# An antibody Fv against a copper chaperone, side chain by side chain

The starting design is a 230-residue antibody Fv that sits across the cysteine-bearing loop of its target, a copper chaperone. VH covers the beginning of the adjoining helix, while VL reaches over to an acidic patch near the C-terminus.

Target sequence: MMETVLEVKGMTCGHCKSAVEVAAKEVAGVSEAAADIEQGIATITHDESVNIEDVKQSIEDQGYDVK

Starting design: VH: QVQLVQSGAEVKKPGASVKVSCKGSGYNDKYDDAHWVRQAPGQRLEWIGEIDLNDGQTKYNQKFKGRVTLTVDISASTAYMELSSLRSEDTAVYYCARDKFREFFTIWGQGTLVTVSS VL: DVVMTQSPLSLPVTPGEPASISCRSSQSLQLRRGKNLLNWYLQKPGQSPQLLIYGASNRASGVPDRFSGSGSGTDFTLKISRVEAEDVGVYYCMQHMEFPHTFGQGTKVEIK

A model of the two together, with the target as the first chain:
């Protein structure tokens, strides 16, 4: 299991936090996603098979900007 | 009907603390943050901070760092704001507000006047 | 902090006529997919604020369709197509793109 930290812009409320976490977990191979509104990051726990660009795309599809 | 009911007006001396409560009723949406906003006489609205009503995570406006504490009693659907080391410029009406799903600051309490004077 | 600037600060209106309020932010409130993290609130005399518009252009539940929001990025407008007596109060824009969330100065709408 690996952890990847993504910077997420626009995630400034509790509903936004939940939307980001759910979107990340929809990608196969992601086991956990934890968004931190204060730091503006999402920490993604995933297996080695995950293409992190797929996770970024899933979050961006919800309307947030990911670096 | 969803309502937020705040505790009553307070008169405090400089250096004291105040704790304002905000009780929700008629509300059943799980995705709630409680926000605190104040309005000094003749001034714009000013965001103080927020607390997640489900897990207690907080975010504070840096302006109030070290003086404000937000807490929640989840079982009572009540949020609290404590402001310490009060100054005369802290005289304001303090509002709580809650997000409804997809709508930010949708429901507001009636306001609590806190007066800080010698 | 993101600075929110409203104009005008005072807006006397005749009932039945349109009103327009401008809000400008010191930095973009728009995400790449087009979301604008900008809300409008009305504070009627003696009352708490109430949400009118979220996401720059979406009316909150129960808000009459004479209220409309537009704009993107740094420039936003609230319009009232036909002002009614119950529309008097102070209108605020607010951004939630960055912490702390910040409000404009307010625009006082009153009947002349």
């Amino acid at each position: 299991m690996m952890e990847t930290v993504l910077e997420v812009k626009g995630m400034t409320c509790g509903h936004c936090k939940s939307a980001v976490e759910v979107a990340a977990k929809e990608v196969a191979g992601v086991s956990e996603a934890a968004a931190d509104i204060e730091q503006g990051i999402a920490t993604i726990t995933h297996d080695e098979s995950v293409n992190i660009e797929d996770v970024k795309q899933s979050i961006e599809d919800q309307g947030y900007d990911v670096k | 009907q969803v309502q937020l009911v705040q505790s009553g007006a307070e008169v405090k001396k400089p250096g004291a603390s105040v704790k304002v409560s905000c009780k929700g009723s008629g509300y059943n949406d799980k995705y709630d943050d409680a926000h605190w906003v104040r309005q000094a006489p003749g001034q714009r609205l000013e965001w103080i901070g927020e607390i997640d009503l489900n897990d207690g995570q907080t975010k504070y406006n840096q302006k109030f760092k070290g003086r404000v504490t937000l807490t929640v009693d989840i079982s009572a659907s009540t949020a609290y704001m404590e402001l310490s080391s009060l100054r005369s410029e802290d005289t304001a009406v303090y509002y709580c507000a809650r997000d409804k799903f997809r709508e930010f600051f949708t429901i507001w309490g009636q306001g609590t006047l806190v007066t800080v004077s010698s | 902090d993101v600075v929110m600037t409203q104009s005008p600060l005072s807006l006397p209106v005749t009932p039945g006529e349109p009103a327009s309020i401008s809000c400008r932010s010191s930095q973009s409130l728009q995400l790449r997919r087009g979301k604008n993290l900008l809300n409008w609130y009305l504070q009627k005399p003696g009352q708490s604020p109430q949400l009118l518009i979220y996401g720059a252009s979406n009316r909150a539940s129960g808000v009459p369709d004479r209220f409309s929001g537009s704009g993107s990025g740094t420039d936003f407008t609230l319009k009232i197509s036909r002002v009614e007596a119950e529309d008097v109060g102070v209108y605020y824009c607010m951004q939630h793109m960055e912490f702390p969330h910040t409000f404009g100065q307010g625009t006082k709408v009153e009947i002349k």

Numbering runs sequentially along each chain, and binder residues are marked VH or VL. At the center, VL H96, F99 and H101 surround target T12, and VH F104 rests against target C13. On one flank, VH Y31 meets target H15 and S18, and VH D55 pairs with target K17. On the other, VL R32 and R33 face target E60, D61 and D65.

Every structure and binding outcome here is computed, with nothing measured. Each step applies substitutions to the template, meaning the best design so far.

## The central loop and its flanks

Problem 1: What does VH F104Y + VL H96Y do?

Solution: Predicted binding is essentially unchanged, so the template stays. VH Y104 keeps its contact with target C13 and adds a hydrogen bond to the backbone of target T12. VL Y96 still bonds to T12 through its backbone but loses histidine's side-chain bond. The gain and loss may cancel.

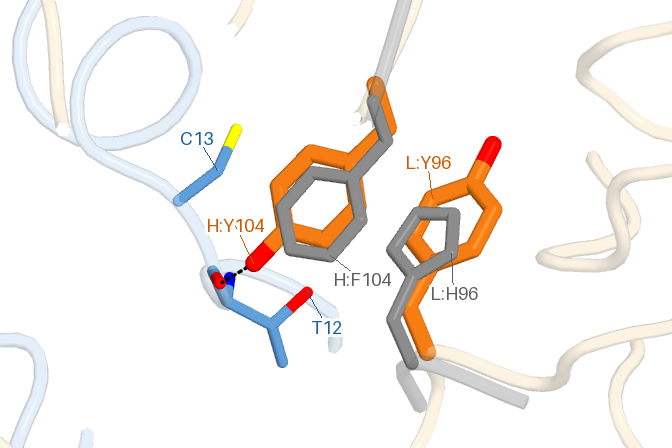
VH F104Y + VL H96Y beside target T12 and C13, with old side chains gray, new ones orange and target residues blue. Only one of the repeated predictions is pictured each time, with dashes for its possible hydrogen bonds; the text counts only contacts that most of the models share.

Problem 2: Does VH D32Q make a difference?

Solution: The variant is predicted to bind about as well and is set aside. Aspartate grazes target H15, whereas glutamine grazes target G14, suggesting a peripheral position. A new hydrogen bond from VL K35 to the backbone of target Q62 brings no clear benefit.

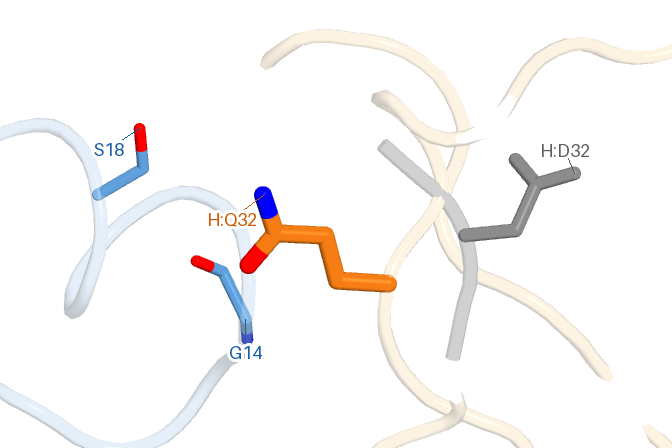
VH D32Q with target G14 and S18.

Problem 3: How does VL R33S fare?

Solution: It is predicted to bind more weakly and is dropped. In CDR-L1, the arginine lies against target E60 and G63 and forms a salt bridge with D61. Serine has no reliably modelled placement, and probably lacks the reach and charge this acidic patch favors.

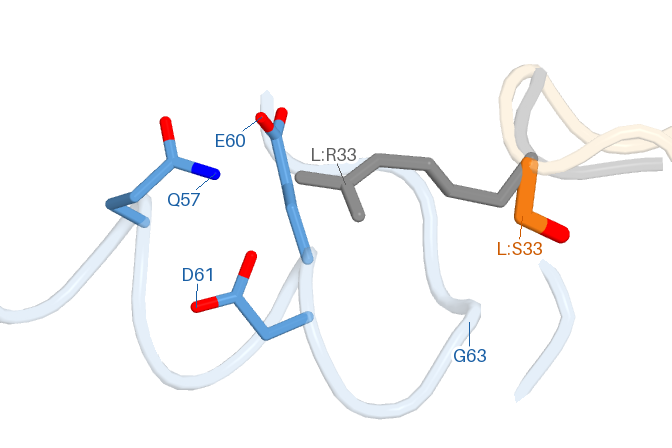
VL R33S with target Q57, E60, D61 and G63.

## VH around the cysteine loop

Problem 4: What follows from VH E50Q?

Solution: Predicted binding is improved, and this becomes the template. The CDR-H2 glutamate only brushes target T12 and C13, but glutamine hydrogen-bonds to the T12 backbone. An amide can donate to a backbone carbonyl where a carboxylate cannot, which plausibly explains the gain. Meanwhile, VH D33 gains contact with target C13, VL L31 leaves target G10, and VL H96 loses its side-chain bond to target T12.

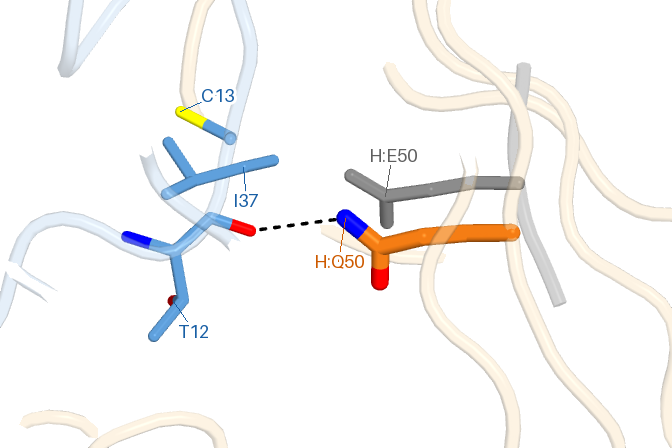
VH E50Q with target T12, C13 and I37.

Problem 5: What is the effect of VH D99S?

Solution: The predicted effect is neutral, leaving the template as it is. Aspartate skims target C13, and serine makes no lasting contact. Nearby changes may balance out: VH F101 and R102 gain contacts with target C16 and G63, respectively, while VH Y31 and F104 lose their packing against target H15 and T12.

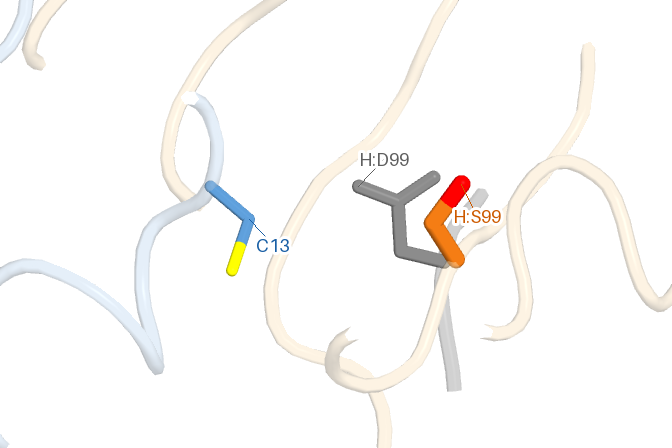
VH D99S with target C13.

Problem 6: How does the complex respond to VH Q50A + VH D99V?

Solution: The pair is predicted to destabilize it and is discarded. Valine settles against target C13, but alanine cannot keep glutamine's bond to target T12, and VH Q57 loses its bond to target K17. The missing amide is a likely cause, although neither substitution is tested alone.

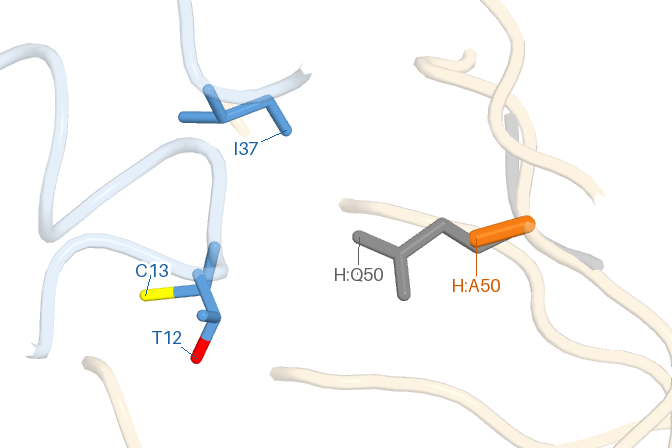
VH Q50A with target T12, C13 and I37.

## The rims of the interface

Problem 7: What happens with VH Q57Y?

Solution: Predicted binding is reduced, so glutamine stays. From CDR-H2 it hydrogen-bonds to target K17 and D36, whereas tyrosine leans on target I37 and bonds to E38. The salt bridge between VH D52 and target K17 disappears, as does CDR-H3 packing against target H15 and T12. The bulky ring may shift how VH sits.

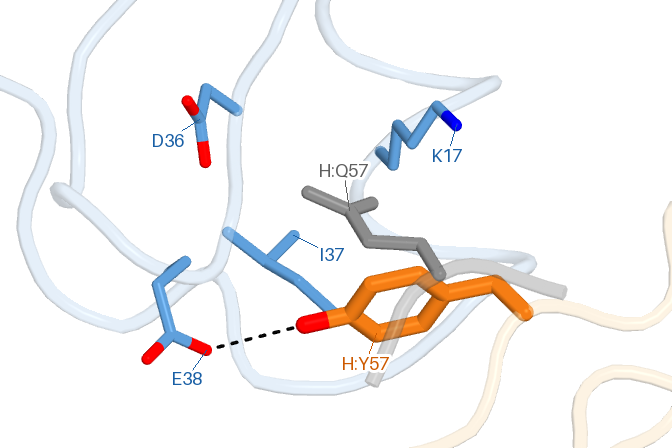
VH Q57Y with target K17, D36, I37 and E38.

Problem 8: What does VL L37F change?

Solution: The design is predicted to bind more tightly and becomes the template. In CDR-L1, leucine touches only target G10, while phenylalanine also reaches target Y64. Glycine leaves room for a broad ring, which seems to fill this surface better. VL R32 also gains packing against target E60, G63 and Y64, though it loses its bond to target V66, and VH Q57 loses its bond to target K17.

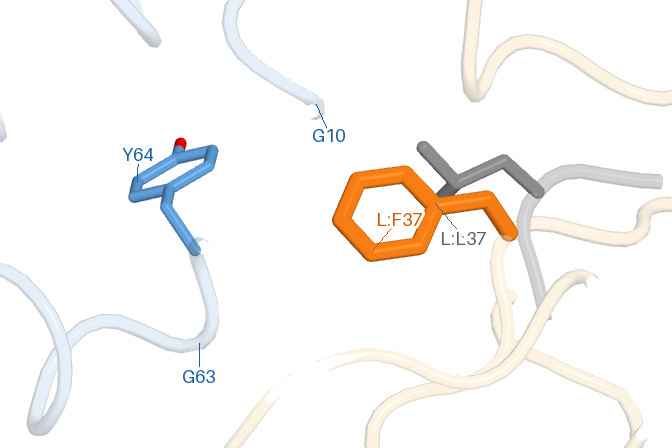
VL L37F with target G10, G63 and Y64.

Problem 9: Where does VL M97S lead?

Solution: The predicted effect is strongly negative, and methionine is retained. This CDR-L3 side chain lies against target K9, whereas serine makes only glancing contact with target K9, G10 and T12. Lysine has a long hydrocarbon stem, which probably suits a long nonpolar partner.

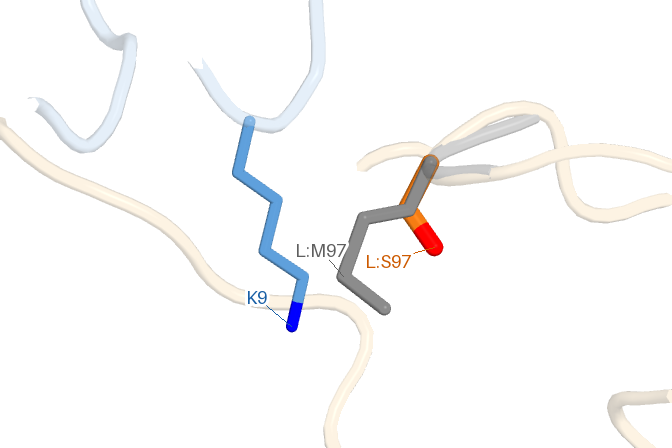
VL M97S with target K9.

Problem 10: What comes of VH T58K + VH R102E?

Solution: The pair is predicted to bind better, and both substitutions enter the template. Their own contacts do not explain why. VH position 58 still only grazes target E38, and VH E102, like the arginine, contacts target H15 and C16 and hydrogen-bonds to Y64.

Elsewhere, VH Y31 gains contact with target G14, VH Q57 bonds to the backbone of target I37, and the backbone bond of VL R32 moves from target D65 to G63. The Fv may be seated differently, but neither substitution can be credited alone.

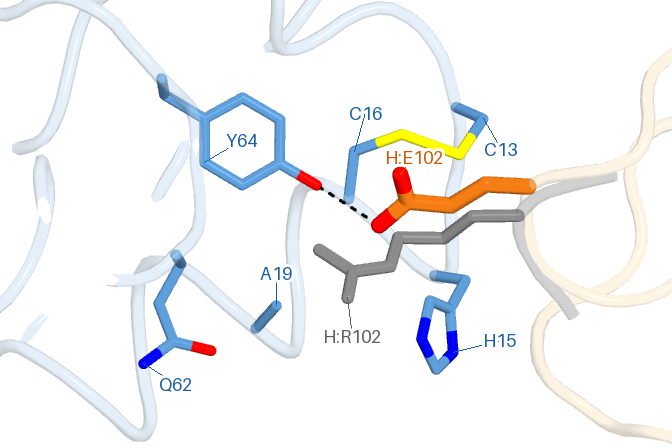
VH R102E with target residues including H15, C16 and Y64.

## CDR-L1 and CDR-H1

Problem 11: On this template, what does VL F37L do?

Solution: The reversion is predicted to bind far worse, so phenylalanine remains. Leucine keeps target G10 but loses Y64. VH Y31 and E102 also lose contact with target G14 and H15, respectively. Together with step 8, this suggests that the ring helps position the wider interface.

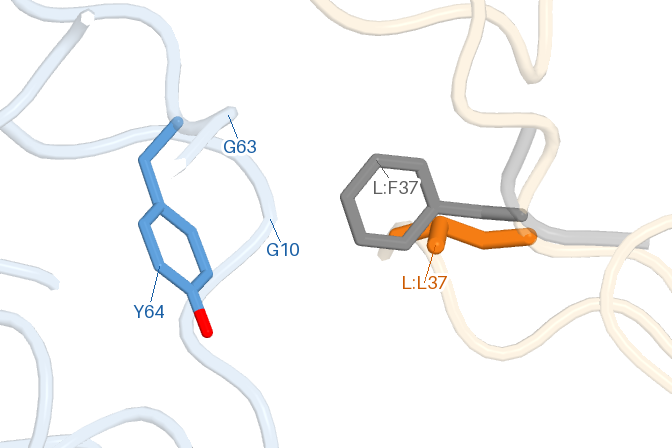
VL F37L with target G10, G63 and Y64.

Problem 12: How does VH Y31H compare?

Solution: Predicted binding is about the same, and the template keeps tyrosine. Histidine still rests against target G14 and S18, with a backbone-to-backbone hydrogen bond replacing the packing against target H15. VH E102 also loses its H15 contact. Either ring seems adequate on this helix.

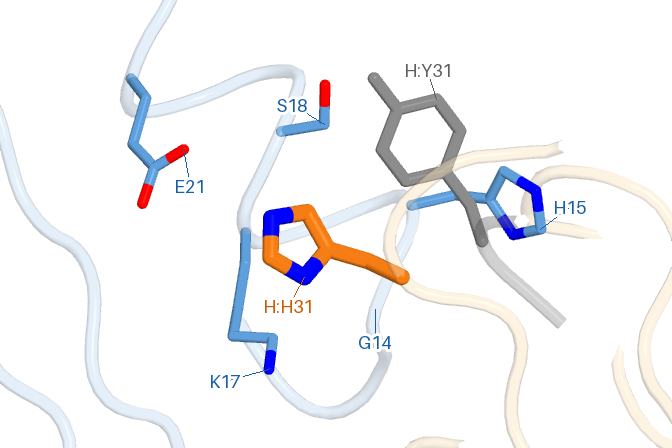
VH Y31H with target G14, H15, K17, S18 and E21.

## The threonine pocket and the acidic patch

Problem 13: What is the result of VL H96L?

Solution: Predicted binding is sharply reduced, and the substitution is dropped. Both residues bond to target T12 through their backbone, so that contact cannot explain it. Elsewhere, VH E102 loses its bond to target Y64, and VH F104 leaves target T12. A flat ring here may support CDR-H3, which would fit the tolerance of tyrosine in step 1's pair.

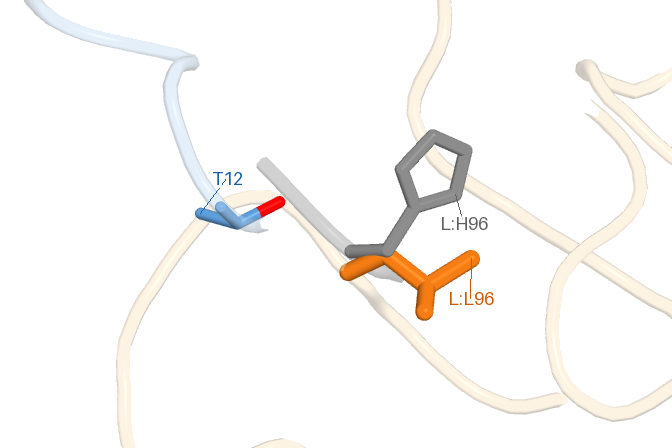
VL H96L with target T12.

Problem 14: How does VL R32T play out?

Solution: This variant is predicted to bind more weakly and is not kept. Arginine stretches across target E60, G63, Y64 and D65, forming salt bridges with the acids. Threonine only hydrogen-bonds to D65. A new salt bridge between VL E98 and target K9 apparently cannot make up for the lost reach and charge.

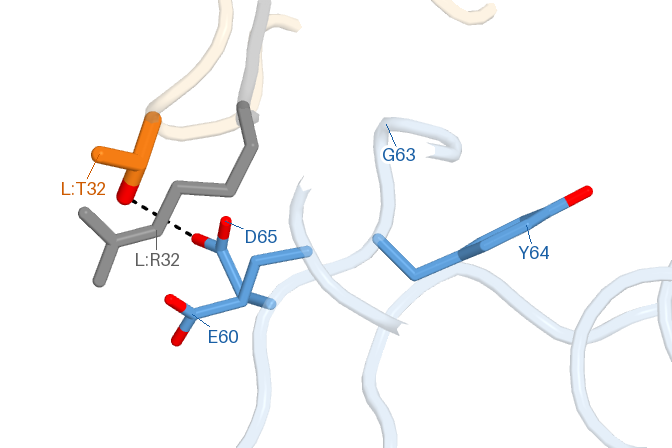
VL R32T with target E60, G63, Y64 and D65.

Problem 15: What about VH Q50E + VL H96G?

Solution: The pair is predicted to destabilize the complex greatly, so the template stands. Glutamate gives up the bond to the backbone of target T12, while glycine keeps its own backbone bond to that residue. VL F37 loses target Y64, and VH Y31 loses target G14. Steps 4 and 13 suggest that both substitutions could contribute, but their shares are unknown.

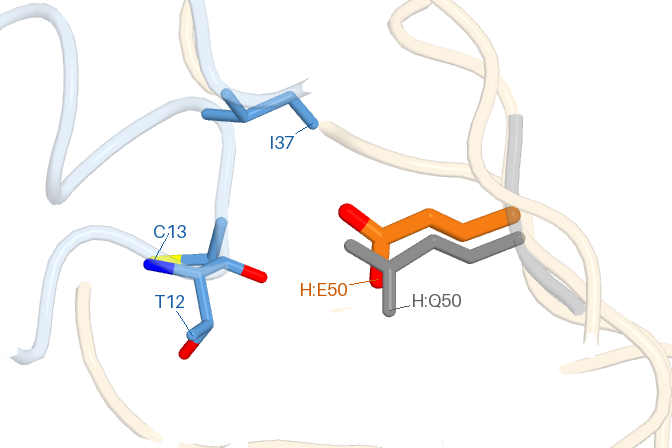
VH Q50E with target T12, C13 and I37.

## The whole interface

The best design comes from step 10 and carries VH E50Q + VH T58K + VH R102E + VL L37F. It is predicted to bind far better than the start, with a confidently modelled interface.

Final design: VH: QVQLVQSGAEVKKPGASVKVSCKGSGYNDKYDDAHWVRQAPGQRLEWIGQIDLNDGQKKYNQKFKGRVTLTVDISASTAYMELSSLRSEDTAVYYCARDKFEEFFTIWGQGTLVTVSS VL: DVVMTQSPLSLPVTPGEPASISCRSSQSLQLRRGKNFLNWYLQKPGQSPQLLIYGASNRASGVPDRFSGSGSGTDFTLKISRVEAEDVGVYYCMQHMEFPHTFGQGTKVEIK

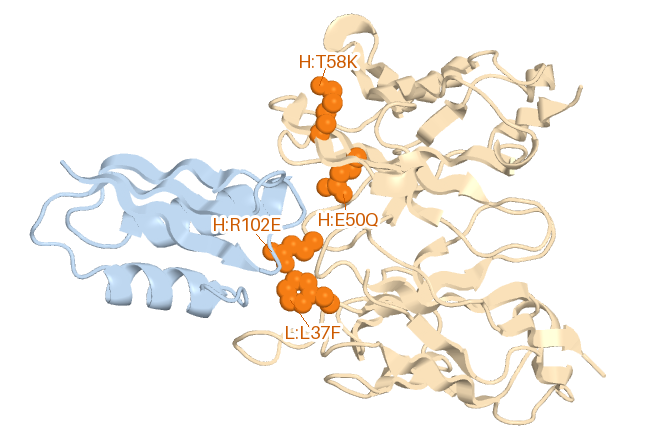
The final complex, with the target pale blue, the binder pale orange and side chains that differ from the start as orange spheres.

Around target T12, the predictions favor a neutral amide at VH 50 and a ring such as histidine at VL 96. Beside this center, they favor phenylalanine at VL 37 to span target G10 and Y64, and a long nonpolar side chain at VL 97 against target K9. The acidic patch suits arginines at VL 32 and 33, while target K17 is met by VH D52, D55 and Q57. VH K58 and E102 are supported only as a pair.

The predictions tolerate the substitutions tried at VH 31 and 32, as well as serine at VH 99. They argue against a carboxylate at VH 50, tyrosine at VH 57, leucine at VL 37 or 96, and short polar replacements for the long side chains at VL 32, 33 and 97.